An arginine on one of the target's helices stands out in this site, meeting the nanobody through a salt bridge, a backbone hydrogen bond and side-chain packing. The target is an antitoxin Xre-like helix-turn-helix domain-containing protein from Gammaproteobacteria.

Target sequence: MINGQRLSGEQCSVGLKVALRIIDAWRATPAQACSILRISLSTYRRAARGLECGQRLDLDQQQRIGLVIGIHGFLRAVFSNQDNVKGFPGFKNANPFFEGRTPLEIMAQGDLISLYETYRRIEQIHCGEIIAA

Starting nanobody: EVQLVESGGGLVQPGGSLRLSCAASGFTFSKYDMYWVRQAPGKGLEWVSEIDEEGTETKYADSVEGRFTISRDNAKNTLYLQMNSLRPEDTAVYYCAKLELVNGGGFTFRLSRGQGTLVTVSS

Predicted starting complex, target first:
């Protein structure tokens, strides 16, 4: 029987590595990656090197990983090529929420709300595409 | 529903090779990054390798780089792991995996995986 508590521990280790690889593909600096996921530089270095990170992440960090995965998923749904999927977070964006800053800059502010709102804006692009089609 | 079915495991001597396969169904396979993870006896899950949806970008854990090769065939909805120069420390149950956002009860994530296939490296 799978339950959230046990799989969360296993998911944390794998999820962290995956989220960091997604963020790295966005060309984030180590400092930005740490801010997005609210992890220490030492945790970042261990995960980036592929070393075992047996630490259990708290709920806030788990949500940050989930949102990163979700953003990546919507970017893949919106854009037909990987250059745009990887590049979109680093491009200045005129949408009223971003006000000319990049989505990556907003996500890297470090608060969960900025990350969530970035997710919502990208979700809205995807949903608008489906409805318009 | 997402289904992932691993196969190709077995008993092999150190230095040997195996090729694992993972048959995927229940989702648009070609639109998702895919992963191999493994669990050695008494240990937690270890990320082993990943491949992007087009199969053009691959990444490996340091412990397997140069020895393992991940690949995919999107026409057959199949993920592969070619394992060469196997060592006793590669002994584990190997799972193919997909990560997804879970909206129910909050924004978290889930690792979806199959039943696994056992690889035993022993002389």
């Amino acid at each position: 029987m799978i339950n959230g508590q046990r799989l969360s521990g296993e998911q944390c280790s794998v999820g962290l590595k995956v989220a960091l690889r997604i963020i790295d593909a966005w060309r984030a600096t180590p400092a930005q990656a740490c801010s997005i996921l609210r992890i220490s530089l030492s945790t970042y270095r261990r995960a980036a090197r592929g070393l075992e990170c047996g630490q259990r992440l708290d709920l806030d960090q788990q949500q940050r990983i989930g949102l990163v995965i979700g953003i990546h998923g919507f970017l893949r749904a919106v854009f037909s090529n990987q250059d745009n999927v990887k590049g979109f977070p680093g491009f200045k964006n005129a949408n009223p929420f971003f006000e000319g800053r990049t989505p990556l800059e907003i996500m890297a502010q470090g608060d969960l709300i900025s990350l969530y709102e970035t997710y919502r804006r990208i979700e809205q692009i995807h949903c608008g595409e489906i409805i318009a089609a | 529903e997402v289904q992932l079915v691993e196969s190709g495991g077995g008993l092999v001597q150190p230095g040997g090779s195996l090729r694992l396969s993972c048959a995927a169904s229940g989702f648009t396979f070609s639109k998702y990054d895919m992963y191999w993870v493994r669990q050695a006896p008494g240990k937690g899950l270890e990320w082993v390798s990943e491949i992007d949806e087009e199969g053009t970008e691959t990444k490996y854990a340091d412990s397997v780089e140069g020895r393992f090769t991940i690949s995919r065939d999107n026409a057959k909805n199949t993920l592969y792991l070619q394992m060469n120069s196997l060592r006793p420390e590669d002994t584990a149950v190997y799972y193919c995996a997909k990560l997804e956002l879970v909206n129910g009860g909050g924004f978290t994530f889930r690792l979806s995986r199959g039943q696994g296939t056992l690889v035993t490296v022993s002389s």

Numbering runs sequentially along each chain, without an antibody scheme. The arginine, target R76, faces CDR1 and CDR2, while CDR3 lies along the target helix around G66 and the framework covers target E10 to R21. All structures and binding effects here are computed, not measured, and may be mistaken. Each variant is built on and compared with the reference, the best design so far. Mutations always belong to the binder.

K31W/E100Y replaces a CDR1 lysine whose backbone bonds to target R76 and a CDR3 glutamate grazing target I69. The predicted consequence for complex formation is a large loss. No reliable pose emerges, though the added bulk may be hard to accommodate.

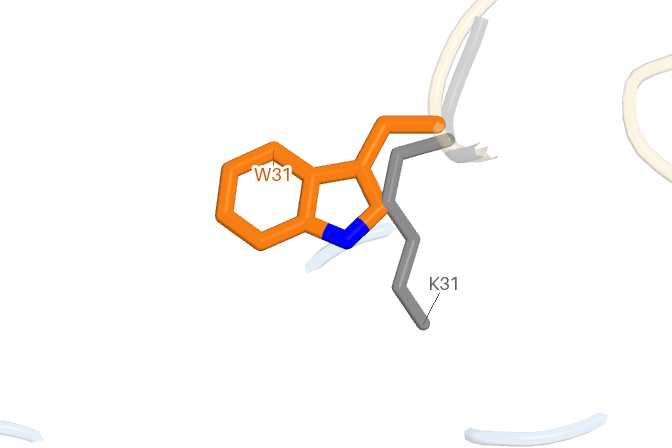
K31W on the earlier pose, old side chain gray and new orange, with no target residue (otherwise blue) near enough to draw. Here and below, any dashes link polar atoms that lie close in one sampled model; some don't hold up in repeat predictions, and the text doesn't count them.

F107L/T108R/F109R/L111F alters CDR3, where F107 rests on target L67, Y116 and Y119, F109 sits between helices at target G15 and I65, and the others touch lightly. The model gives a steep regression from the reference. Placement is uncertain, but burying a charge at 109 is a plausible cost.

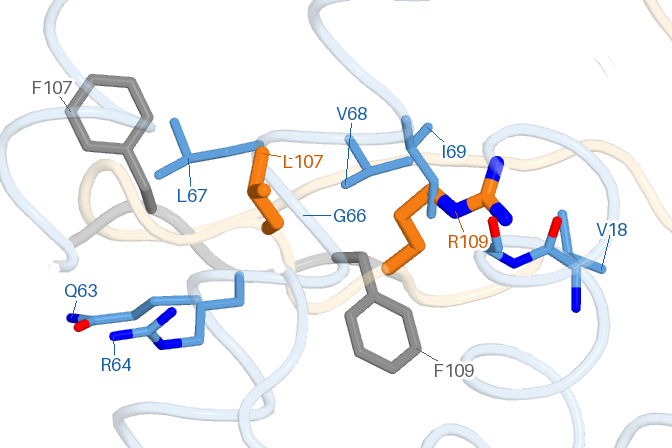
F109R and F107L on the earlier pose, near target V18, G66, L67 and I69.

D33Y/E53H/F107M changes that same F107, along with D33, which bonds to target H72 and R76, and E53, which meets target R76 and Q82. Predicted affinity declines sharply. There is no dependable structure, though removing acids beside the arginine probably hurts.

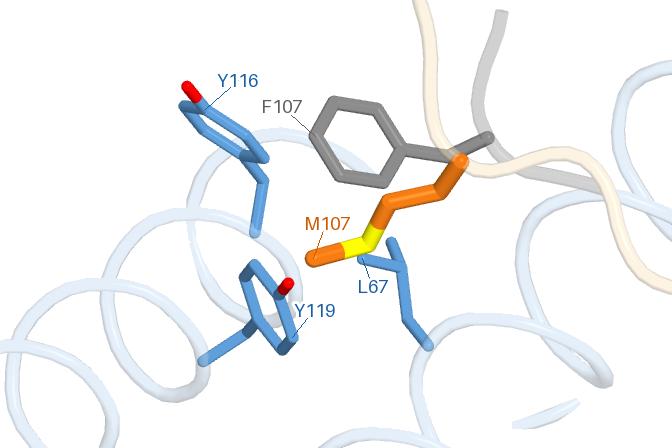
F107M on the earlier pose, with target L67, Y116 and Y119.

In Y35S/E57R/R110K/L111W, the outgoing Y35 covers target V18, E57 pairs with target K86, R110 has no steady partner and L111 skims target Q11 and V14. Against the target, this variant is computed to lose much affinity. Its pose is unresolved; lost packing or repulsion from K86 could contribute.

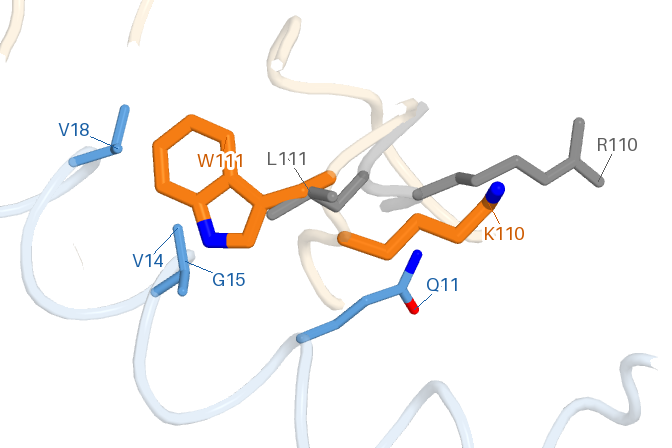
L111W and R110K on the earlier pose, near target Q11, V14 and V18.

D33Y/L101P/N103D/R110E revisits D33 and R110, and replaces L101, lying on target G66, G70 and Y119, and N103, brushing that tyrosine. The variant shows reduced binding in the model. Without a trustworthy pose, the lost salt bridge cannot be separated from proline's backbone restriction or the new charges.

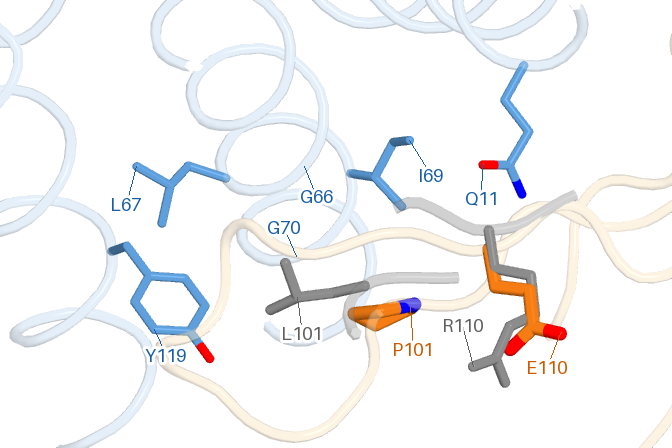
L101P and R110E on the earlier pose, near target Q11, G66, G70 and Y119.

K31L/E100W returns to the positions beside target R76 and I69. The screen predicts much weaker binding. Again no pose settles, and since both attempts change these positions together, neither can be blamed alone.

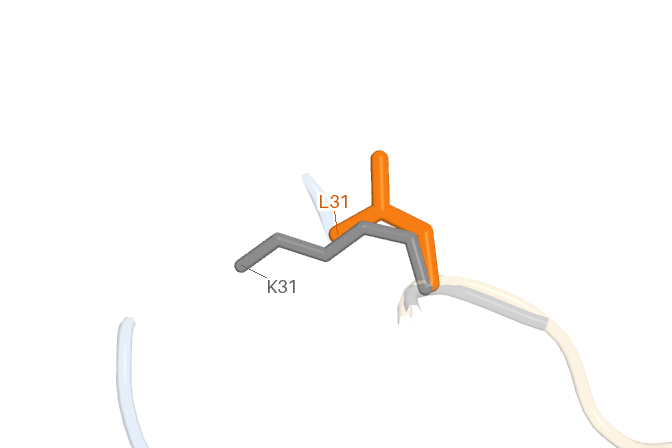
K31L on the earlier pose, with no target residue close enough to draw.

E54K/L101M/T108G changes the leucine over target G66 and G70, plus E54, grazing target Q82, and T108, skimming the target around Q62. The predicted effect on complex formation is a gain, and this becomes the reference. K54 bonds to the backbone of target S80, M101 adds target L67, and binder F107 reaches target Q63, although F109 leaves target G66. Flexible methionine may fit the flat, glycine-lined helix face better, but the credit is shared.

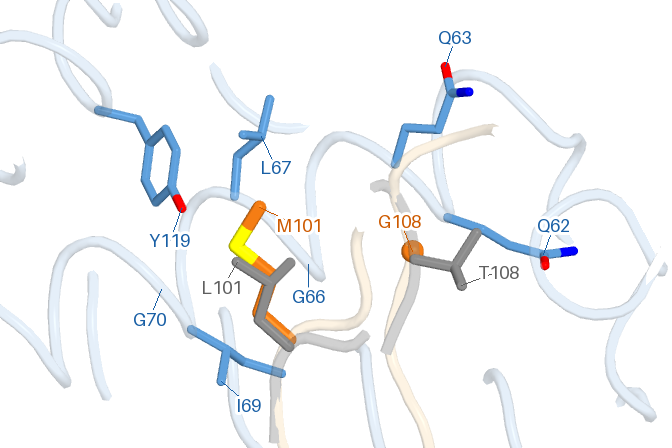
L101M and T108G against target Q63, G66, L67, G70 and Y119.

E53D/V102S shortens a glutamate now salt-bridged to target R76 and replaces a valine with no lasting contact. The model finds an improvement on the reference, so both carry forward. D53 still leans on R76 but loses the bridge, and S102 stays free, so the contacts do not explain the gain.

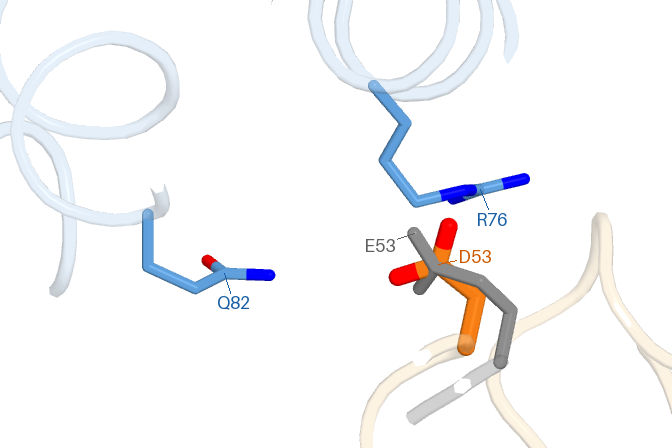
E53D beside target R76 and Q82.

E57D/G106N shortens the acid touching target Q82 and K86 and replaces an unengaged glycine. Predicted affinity hardly departs from the reference, which stays. D57 keeps the salt bridge and the N106 backbone bonds to target Q63, but binder K59 approaches target K86 and binder V37 leaves target V14. These effects may cancel.

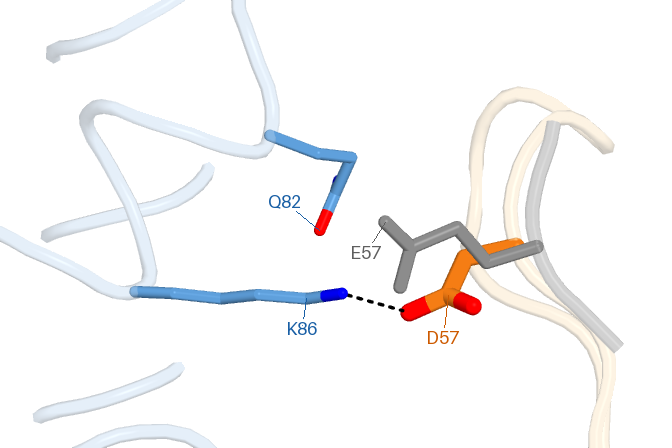
E57D beside target Q82 and K86.

D33S/D53Q/F107M replaces the aspartates against target R76 and the ring on target L67 and Y116. This variant is computed to lose affinity heavily. It has no convincing pose, but every variant lacking D33 has fared worse, suggesting that this acid's bonds matter.

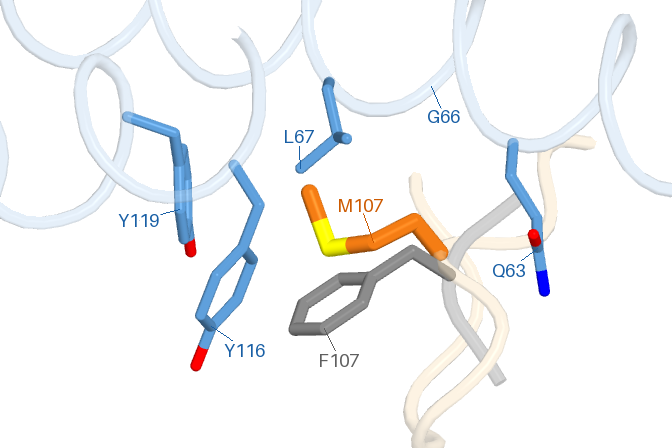
F107M on the earlier pose, near target Q63, L67, Y116 and Y119.

S102V/G105P/G106N/F107L changes three loop residues without steady partners and that same ring on target L67 and Y116. The variant shows improved predicted binding and becomes the reference. N106 lies against target Q5 and hydrogen-bonds to it, L107 contacts target Q63 and L67, and V102 and P105 remain free. Since N106 did not engage Q5 earlier, proline or the smaller leucine may help position it.

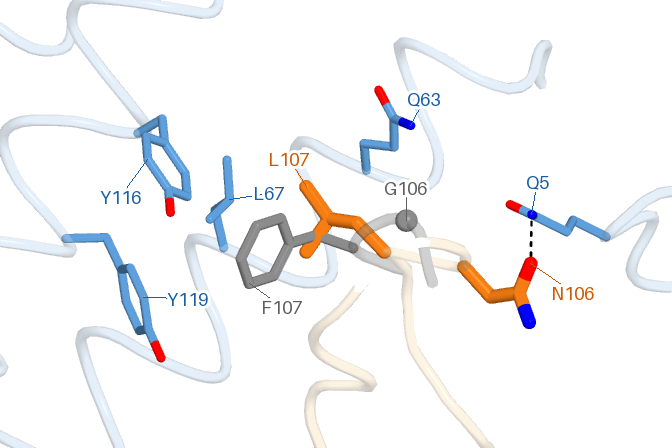
F107L and G106N with target Q5, Q63, L67 and Y116.

E100V/L107T replaces the glutamate grazing target I69 and the leucine on target Q63 and L67. The screen predicts greatly weakened binding. V100 still only grazes, T107 keeps just L67, and binder N106 loses its bond to target Q5. Threonine may be too short and polar to seat the loop, though losing E100 could also matter.

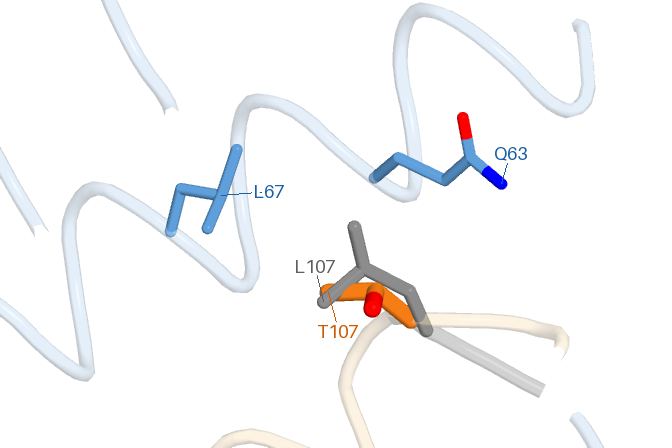
L107T beside target Q63 and L67.

E57Y/M101I/G108H changes the partner of target K86, the methionine across target G66 to G70, and the glycine near target Q62. The expected consequence for the complex is a large loss. No pose is reliable; a missing salt bridge and crowding against the helix are both possible causes.

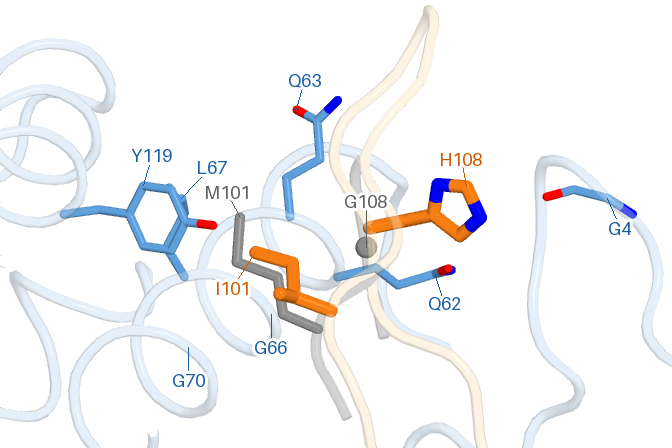
M101I and G108H near target Q62, G66, G70 and Y119.

K54Q/P105Y/N106Q alters K54, now just brushing target R76 and S80, the free proline, and the asparagine on target Q5. The model shows a regression from the reference. Q54 and Y105 find no steady partner, Q106 only skims target L59, and binder E57 stops packing against target Q82. Binder L107 gains target Y116, apparently too little to compensate.

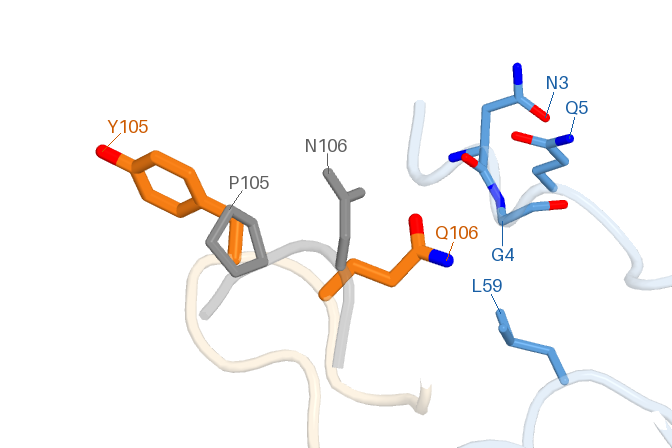
N106Q and P105Y near target N3, G4, Q5 and L59.

K54S/N106G/L107F changes the same lysine and asparagine, plus the leucine on target Q63 and L67. Predicted affinity falls far below the reference. S54 is unengaged, G106 and F107 merely brush Q63, and binder D52 loses its bond to target Q82. Phenylalanine packed well in earlier designs, so its fit probably depends on the surrounding loop.

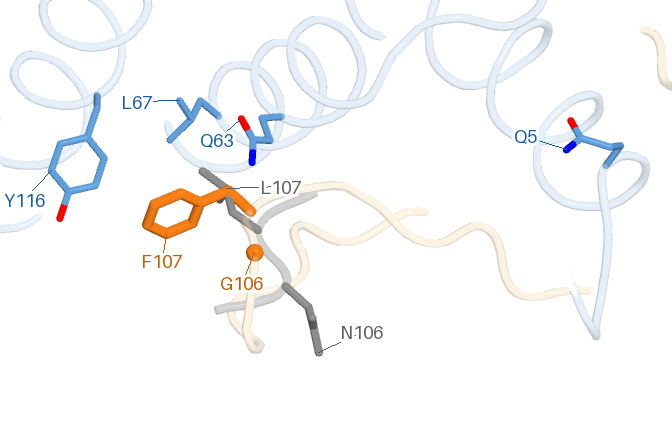
L107F and N106G with target Q5, Q63, L67 and Y116.

P105Y/G108Y replaces the free proline and the glycine lightly touching target Q62, Q63 and G66. Against the target, the variant has lower computed affinity. Y105 stays free and Y108 settles on target L59, Q62 and Q63, but binder L107 trades target Q63 and L67 for L7, and N106 loses its bond to target Q5. The new packing seems to displace the loop.

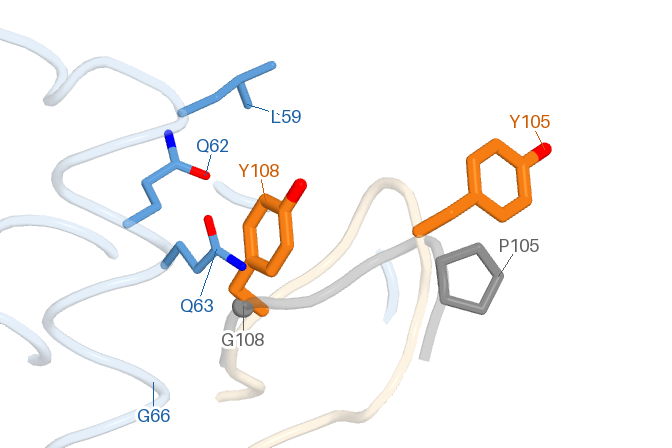
G108Y and P105Y near target L59, Q62, Q63 and G66.

The best design overall is therefore E53D/E54K/L101M/G105P/G106N/F107L/T108G, predicted to bind far better than the start, with a confidently modelled interface.

Final sequence: EVQLVESGGGLVQPGGSLRLSCAASGFTFSKYDMYWVRQAPGKGLEWVSEIDDKGTETKYADSVEGRFTISRDNAKNTLYLQMNSLRPEDTAVYYCAKLEMVNGPNLGFRLSRGQGTLVTVSS

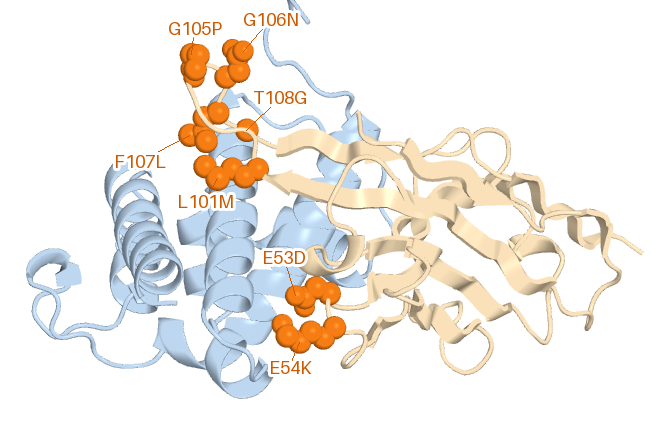
The final complex, target pale blue and binder pale orange, with side chains that differ from the start as orange spheres.

The predictions favor a binder that meets this target's basic residues with acids: D33 at target H72 and R76, E50 at target R21, and glutamate or perhaps aspartate at 57 for target K86. D53 also rests against R76. The binder's Y35, V37, L45 and W47 supply aromatic and aliphatic cover for the helix from target E10 to R21.

In CDR3, they favor fitted hydrophobic side chains: M101 over the target's helical glycines, L107 on target Q63 and L67, and F109 between the helices. N106 reaches target Q5, with P105 and G108 probably shaping the loop. They disfavor variants that remove D33, charge position 109, put rings at 108, make 107 small and polar, or replace K31 and E100. Since mutations always came in groups, each single-position preference remains an inference.